The site on this MxaD family protein from Pseudomonadota is largely greasy, a patch of leucines, isoleucines and aromatic rings on helices and loops, with lysines and a glutamine alongside. A binder has to cover the hydrocarbon while accommodating those polar groups. All structures and binding changes here came from prediction, with nothing measured at the bench.

Target sequence: MFNIYIEQMIARPIEEVFELLADHGAYSTFRGIKRSKLLEQGQSEKNGLGALRYLDLGIVNFDERITCFERPHRLDYKIERSAPLPFNHQLGSIKLEDADGHTKVTWVSKGTITIPLLGKLYFDKKFQTQGEKGFSSLLKQIERAESQ

Starting minibinder: MRRRRRLSRAERREMYRRLSRELRRLLRRLRRVRRRTRSPRKRREAAILIAMAKFAQFQAREQEEDDGDDEEFEELEQLAREIQRRKRRLESS

Structure prediction before any mutation:
């Protein structure tokens, strides 16, 4: 029962922010992501709806399906596979709003880590706090990213 | 072990440092258990325990640097003991 939620202003145009968030295969260029790969292309475009991305964070790795792709405002995803920790993921959602040439990002991720051990609540709590820090760090790196 | 008085900043830092070292040793033993186990079920459980111990070690190091509190230490210590209990069951079954 983690419920990750951040709101963050990015001093960067909305289209640039969206394209960096949508570049699934390049996530490993950000600190905190050890490896990234596009496993399956999307239905209409490579990184769009139906794409499947692999992200390795070190202690866990995920296959995430893109479930909503509305350039430049919305990118939703869902964990379909996780290792070694078992996740029951409900929703990942990234919403972008233009704010006078800057970008307001609202990033939500909800789920539970389905482990049978004492301390399950501890892990959900800590994953929530570490996830919020990780999302914030990734957005700051996007803000400072070199223009392509 | 129960602590009844508030710890100084230096005492807390040293306790977290010890816990981090214990978790590193636990990680080495868990990796050995995983390597030696042929059962797919036991290998999956060992992998989960390794991930939990890595996370706990990361938290202990962060608390050492950020002047962690006594409640976080007790939570991590309890988690480490649970991981050790589960490791022992894997070794004996």
């Amino acid at each position: 029962m983690f419920n990750i939620y951040i709101e963050q202003m990015i001093a960067r145009p909305i289209e640039e922010v969206f394209e960096l968030l949508a570049d699934h295969g390049a996530y490993s260029t950000f600190r905190g992501i050890k490896r990234s790969k596009l496993l399956e292309q999307g239905q209409s475009e490579k990184n769009g709806l139906g794409a499947l991305r692999y992200l390795d964070l070190g202690i866990v790795n995920f296959d995430e399906r893109i479930t909503c792709f509305e350039r430049p405002h919305r990118l939703d995803y869902k964990i379909e596979r996780s290792a070694p920790l078992p996740f029951n993921h409900q929703l990942g959602s990234i919403k972008l709003e233009d704010a006078d040439g800057h970008t307001k990002v609202t990033w939500v991720s909800k789920g539970t880590i389905t482990i049978p051990l004492l301390g399950k609540l501890y892990f959900d709590k800590k994953f929530q706090t570490q996830g919020e820090k990780g999302f914030s760090s990734l957005l700051k790196q996007i803000e400072r990213a070199e223009s392509q | 072990m129960r602590r009844r008085r508030r710890l100084s900043r230096a005492e807390r830092r040293e306790m977290y440092r010890r816990l981090s070292r214990e978790l590193r040793r636990l990680l080495r033993r868990l990796r050995r258990v995983r390597r030696r186990t042929r059962s797919p079920r036991k290998r999956r459980e060992a992998a989960i325990l390794i991930a939990m111990a890595k996370f706990a070690q990361f938290q202990a190091r962060e608390q050492e640097e950020d002047d962690g509190d006594d409640e976080e230490f007790e939570e991590l210590e309890q988690l480490a003991r649970e991981i050790q209990r589960r490791k022992r069951r894997l070794e004996s079954s």

The binder met this site with its second and third helices. The first variant was E75D, in the third helix, where the glutamate lay against the target's Y122. The prediction was no change in binding. Aspartate kept that contact and formed a salt bridge with the target's K125, to no evident benefit, so the starting design remained the running best.

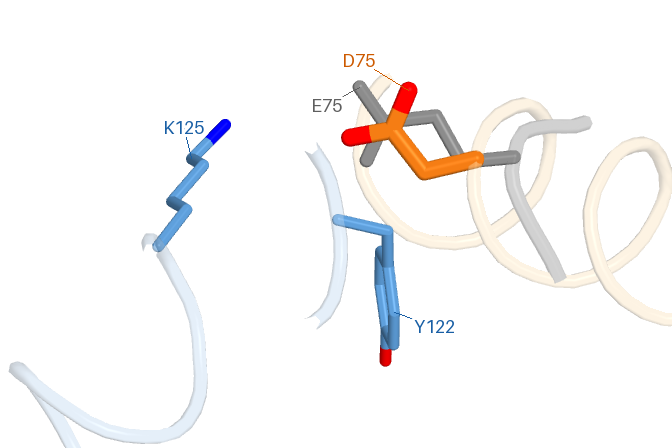
E75D beside target Y122 and K125, with the old side chain gray, the new one orange and the target's residues blue. The close-ups each come from a single predicted structure, whose polar contacts are dashed; some don't hold up in repeat predictions, and the text doesn't count them.

Next came E62Q with R86V. E62, in the second helix, only grazed the target's Q130 and K133, while R86, in the third, leaned on its L117. With both changes, the binder was predicted to hold about as before. Neither new residue kept a steady contact, suggesting that the old ones contributed little at this stage. The pair was set aside.

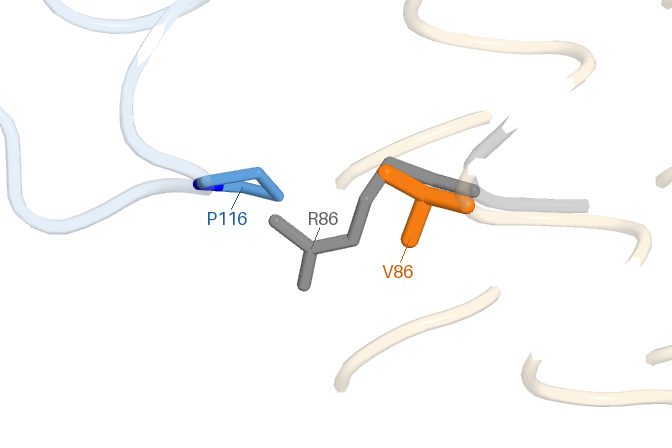
R86V near target P116, with the old binder laid onto the new pose.

E72R reversed a third-helix charge that had formed a salt bridge with the target's K126. What followed was weaker predicted binding, and the change was dropped. The model could not place this binder reliably; presumably a positive arginine facing the lysine turned attraction into repulsion.

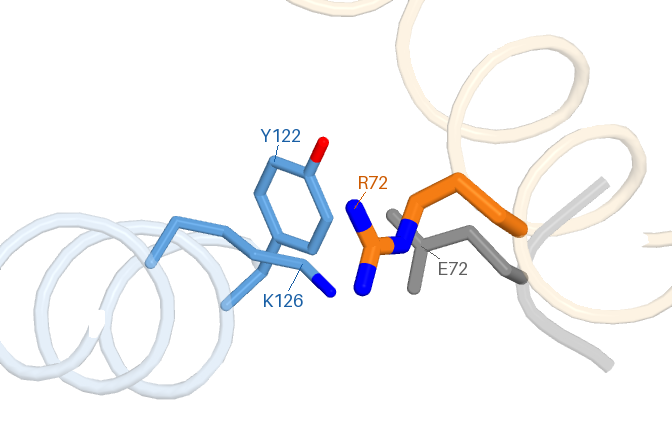
E72R with target Y122 and K126.

R86K exchanged the arginine resting on the target's L117 for another long cation. The model estimated that binding was unchanged. Lysine made the same contact, probably through its similar hydrocarbon stem, and arginine stayed.

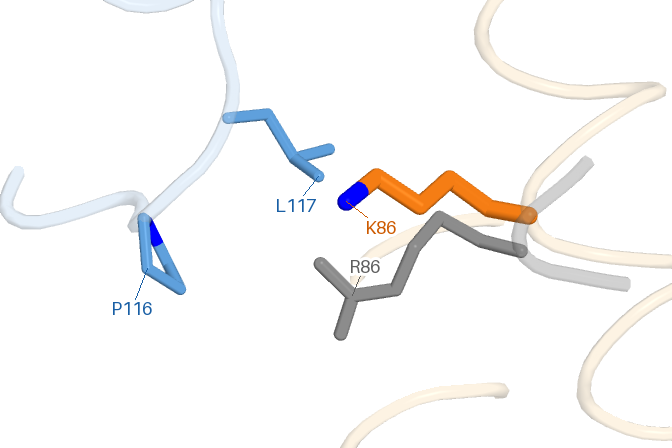
R86K with target P116 and L117.

E62S shortened the glutamate that brushed the target's Q130 and K133. Predicted binding came out level with the running best. Serine made no lasting contact, but there had been little to lose, and E62 was retained.

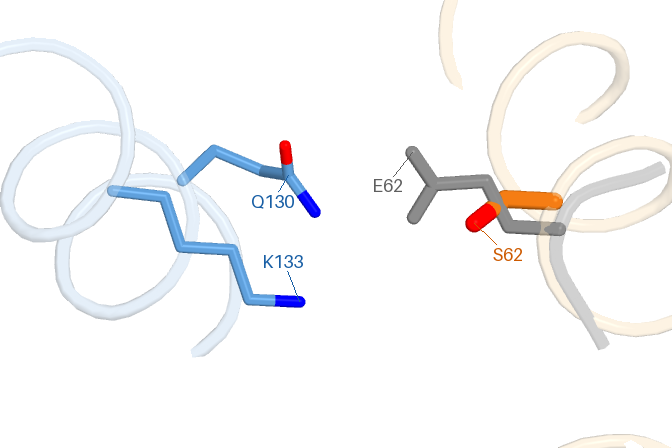
E62S with target Q130 and K133.

L79V trimmed a third-helix leucine seated against the target's Y122 and F123. The result was a better predicted binder, which became the running best. Valine touched both rings still, while the binder's E82 gained the target's L117 and its K54 lost the target's I59. Perhaps the smaller side chain let the helix settle more comfortably.

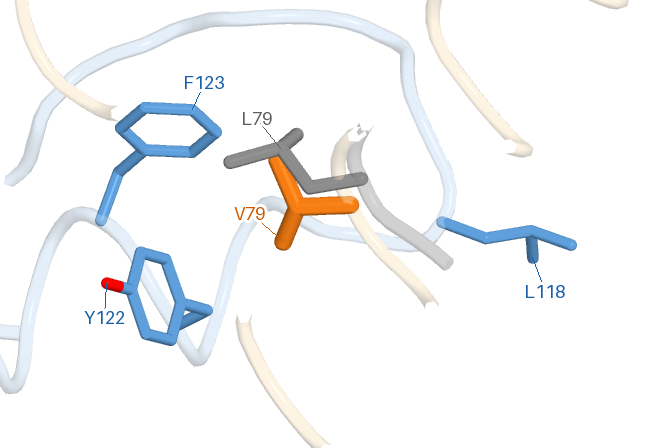
L79V with target L118, Y122 and F123.

I48S and M52N went together into the second helix. I48 had skimmed the target's P84, L85 and I115, and M52 had nestled against its I115, L117 and F123. This binder was predicted to hold far more loosely and was discarded. No trustworthy docking emerged. Small polar side chains are probably poor cover for such an oily surface, though the blame could not be divided between them.

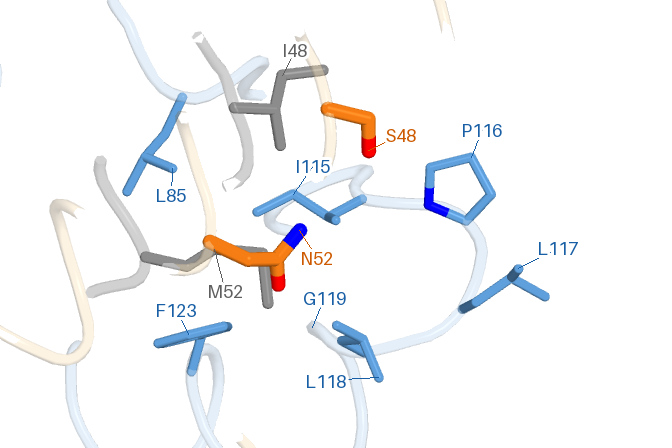
M52N and I48S with target residues including L85, I115, L117 and F123.

R2F altered a loop residue near the binder's N-terminus that had no regular contact with the target. There was no net effect on predicted binding. The phenylalanine also stayed clear of the interface and was not kept, although the binder's Q59 now touched the target's K126.

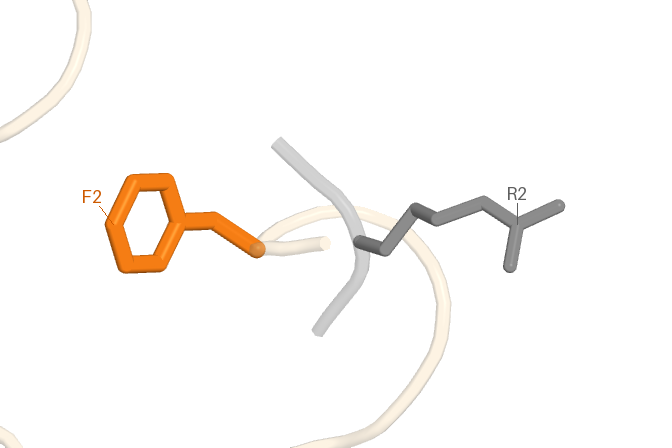
R2F, with no target residue close enough to be drawn.

I48F was then paired with E82Q. I48 lay lightly on the target's P84, L85 and I115, and E82, in the third helix, rested on its L117 and L118. The model estimated diminished binding, and neither change was carried on. F48 reached the target's P86, I115 and P116, while Q82 kept its neighbours and hydrogen-bonded to the L118 backbone. These contacts did not explain the loss or show which change caused it.

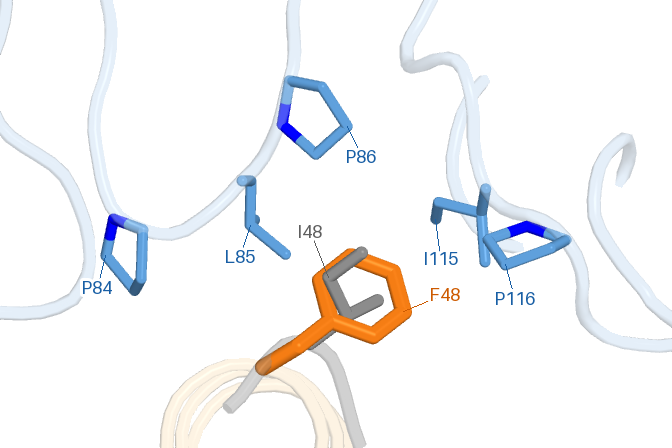
I48F with target P84, L85, P86, I115 and P116.

Q59D replaced a second-helix glutamine in only glancing contact with the target's Y122, K126 and Q130. Predicted binding improved greatly, making this the running best. Aspartate sat against Y122 and K126, hydrogen-bonding to the tyrosine and forming a salt bridge with the lysine. A short carboxylate that satisfied both probably anchored the helix. Elsewhere the binder's E62 paired with the target's K133, and its R86 shifted from target L117 to L118.

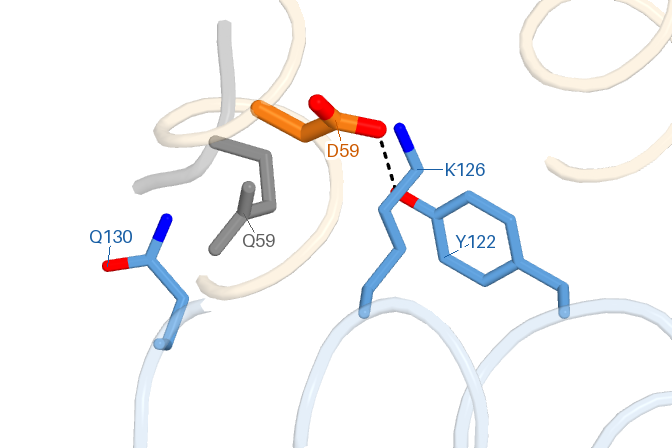
Q59D with target Y122, K126 and Q130.

R86M was tried on this background, where the arginine touched the target's L118 and hydrogen-bonded to the backbone of its P116. The outcome was a worse predicted binder, so arginine stayed. Methionine made no steady contact, and the binder's E82 lost L118 too. R86 had seemed dispensable earlier, but apparently mattered once it donated a hydrogen bond that methionine could not supply.

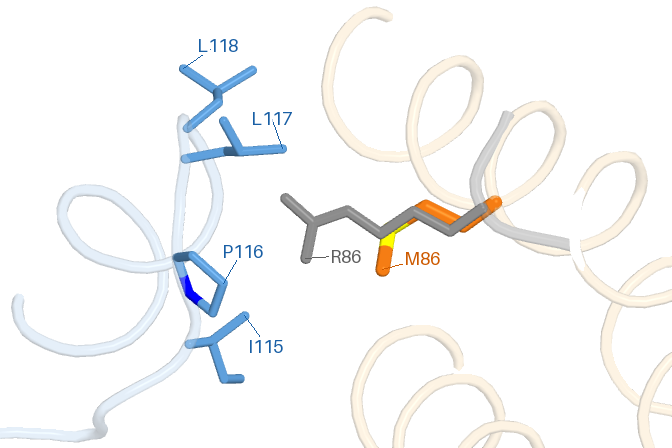
R86M with target I115, P116, L117 and L118.

D69T changed a binder loop residue that stood clear of the target. The variant was expected to bind as before. Threonine was no more engaged than aspartate, which was left in place.

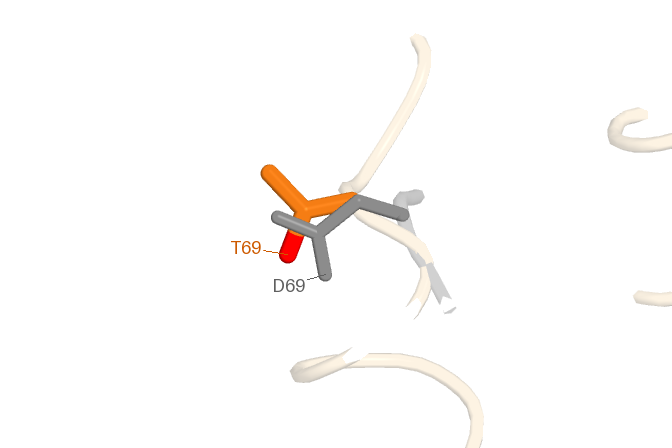
D69T, with no target residue near enough to be shown.

F58K put a charge where a second-helix phenylalanine had lain against the target's Q130. The computed effect on binding was negligible, and the running best stood. Lysine also touched Q130, suggesting that this polar neighbour did not need a ring. The binder's E62 lost its bonds to target Q130 and K133, while its F55 picked up contacts that may have compensated.

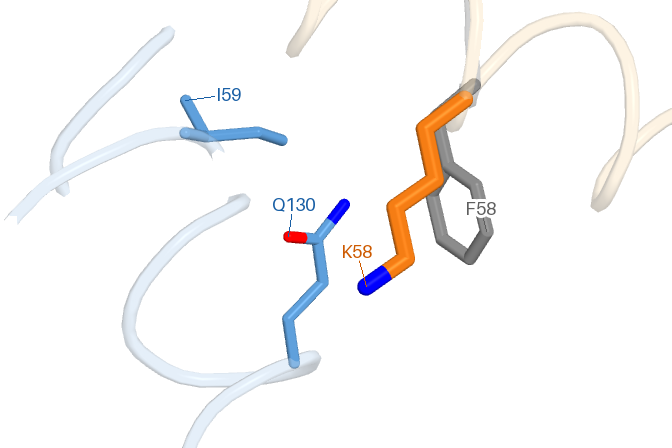
F58K with target I59 and Q130.

E75L removed a glutamate that lay on the target's Y122 and by now formed a salt bridge with its K125. The model estimated stronger binding, and this became the running best. Leucine kept the tyrosine contact without the bridge. As aspartate had brought no gain here, nonpolar cover for the ring was probably worth more than an ion pair with K125.

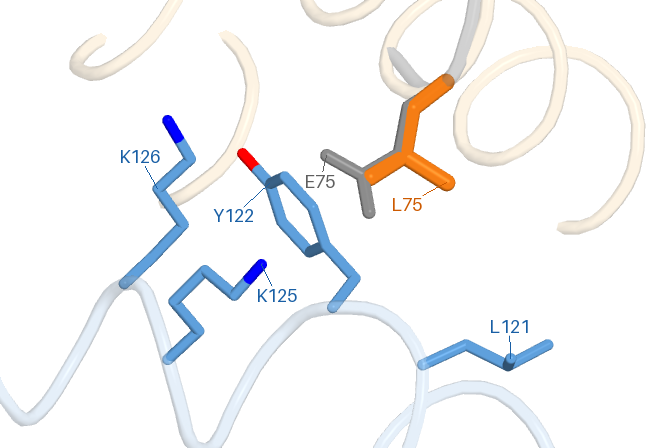
E75L with target L121, Y122, K125 and K126.

E82Q was next tested alone, neutralizing the glutamate that rested on the target's L118. Predicted binding fell far below the running best, and the variant was dropped. Both Q82 and the binder's R86 lost hold of L118. The glutamate had no salt bridge to the target, so the reason was unclear; it may have helped position R86, one helical turn away.

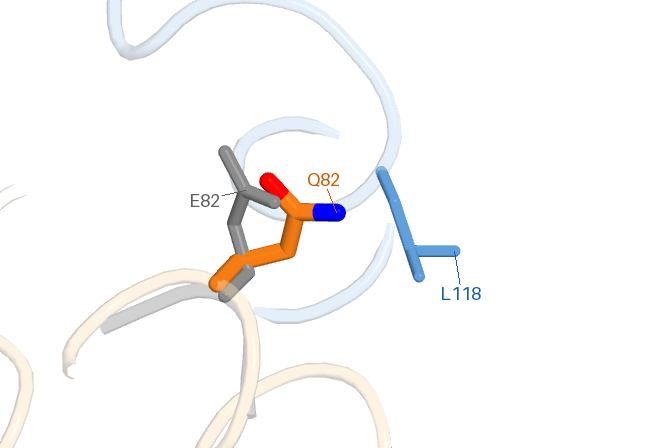
E82Q beside target L118.

Q78F was then combined with E82Q. Q78, in the third helix, had no settled contact, while E82 still lay on the target's L118. Together they made a better predicted binder, and both entered the running best. F78 lay across the target's L117 and L121, Q82 held L118, and the binder's L75 also reached L121. Since E82Q alone had been so costly, the gain most likely came from the ring covering those leucines, which may also have steadied Q82.

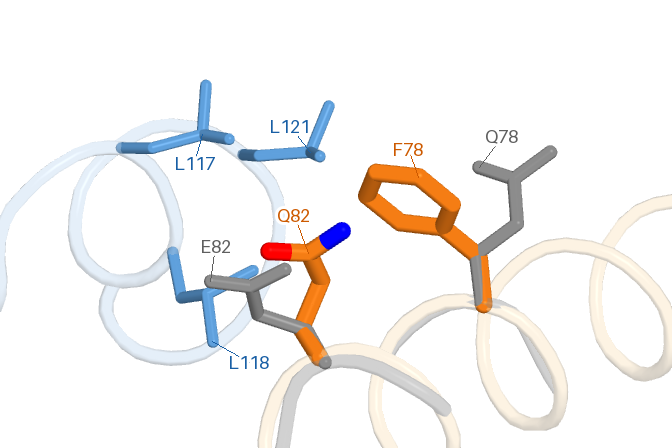
Q78F and E82Q with target L117, L118 and L121.

V79W put a large ring in place of the valine against the target's Y122 and F123. This variant was predicted to bind far more loosely and was rejected. Tryptophan additionally reached target L118 and G119, but the binder's E72 lost its salt bridge to K126, its F55 lost Y122 and its L75 lost L121. The bulk probably wedged the surfaces apart, consistent with valine having outdone leucine.

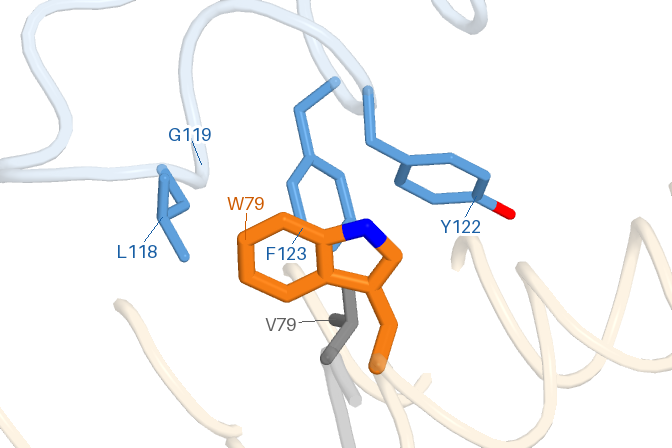
V79W with target L118, G119, Y122 and F123.

F55I shrank a second-helix residue in contact with the target's Y122, F123, K126 and F127. Predicted binding hardly moved, and phenylalanine stayed. Isoleucine touched the target's I59 and F123, while the salt bridge from binder E72 to target K126 lapsed. The contacts did not explain this tolerance, though hydrophobic character may have been enough.

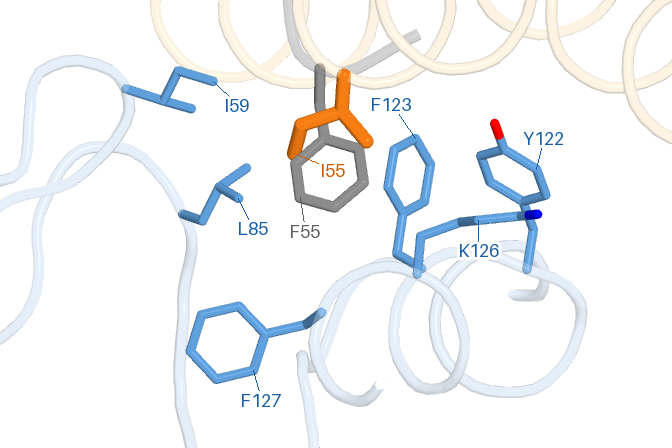
F55I with target I59, L85, Y122, F123, K126 and F127.

The best design overall carried Q59D, E75L, Q78F, L79V and E82Q. It was predicted to bind far better than the start, with a confidently modelled interface.

Final sequence: MRRRRRLSRAERREMYRRLSRELRRLLRRLRRVRRRTRSPRKRREAAILIAMAKFAQFDAREQEEDDGDDEEFELLEFVARQIQRRKRRLESS

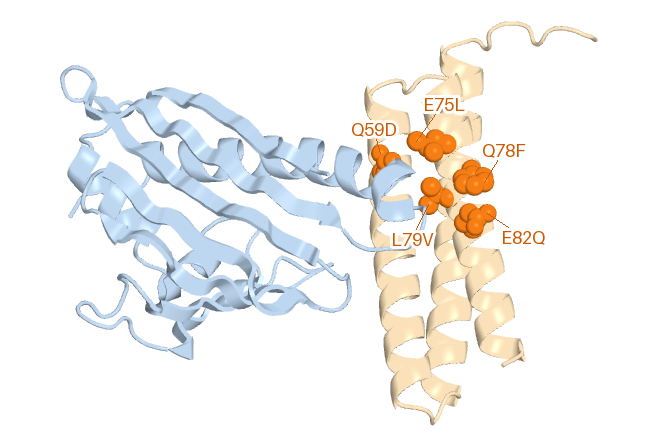
The whole final complex, with the target pale blue, the binder pale orange and side chains that differ from the start as orange spheres.

For this target, the predictions favor a well-fitted hydrophobic face with precisely placed acids. On the binder's second helix, I48, A51 and M52 covered the target's P84, L85, I115 and F123, while position 55 accepted phenylalanine or isoleucine. On the third, the preference was for leucine at 75, an aromatic ring at 78 and a compact valine at 79, together covering target L117, L121, Y122 and F123. The key polar partner was the target's K126, met by binder D59 and E72, with D59 also bonding to target Y122. Arginine at 86 was favored once it reached the target's P116 backbone, whereas positions 2, 58, 62 and 69 tolerated the changes tried. The predictions argue against a positive charge at 72, small polar residues at 48 and 52 together, bulk at 79, and glutamine at 82 without F78 beside it.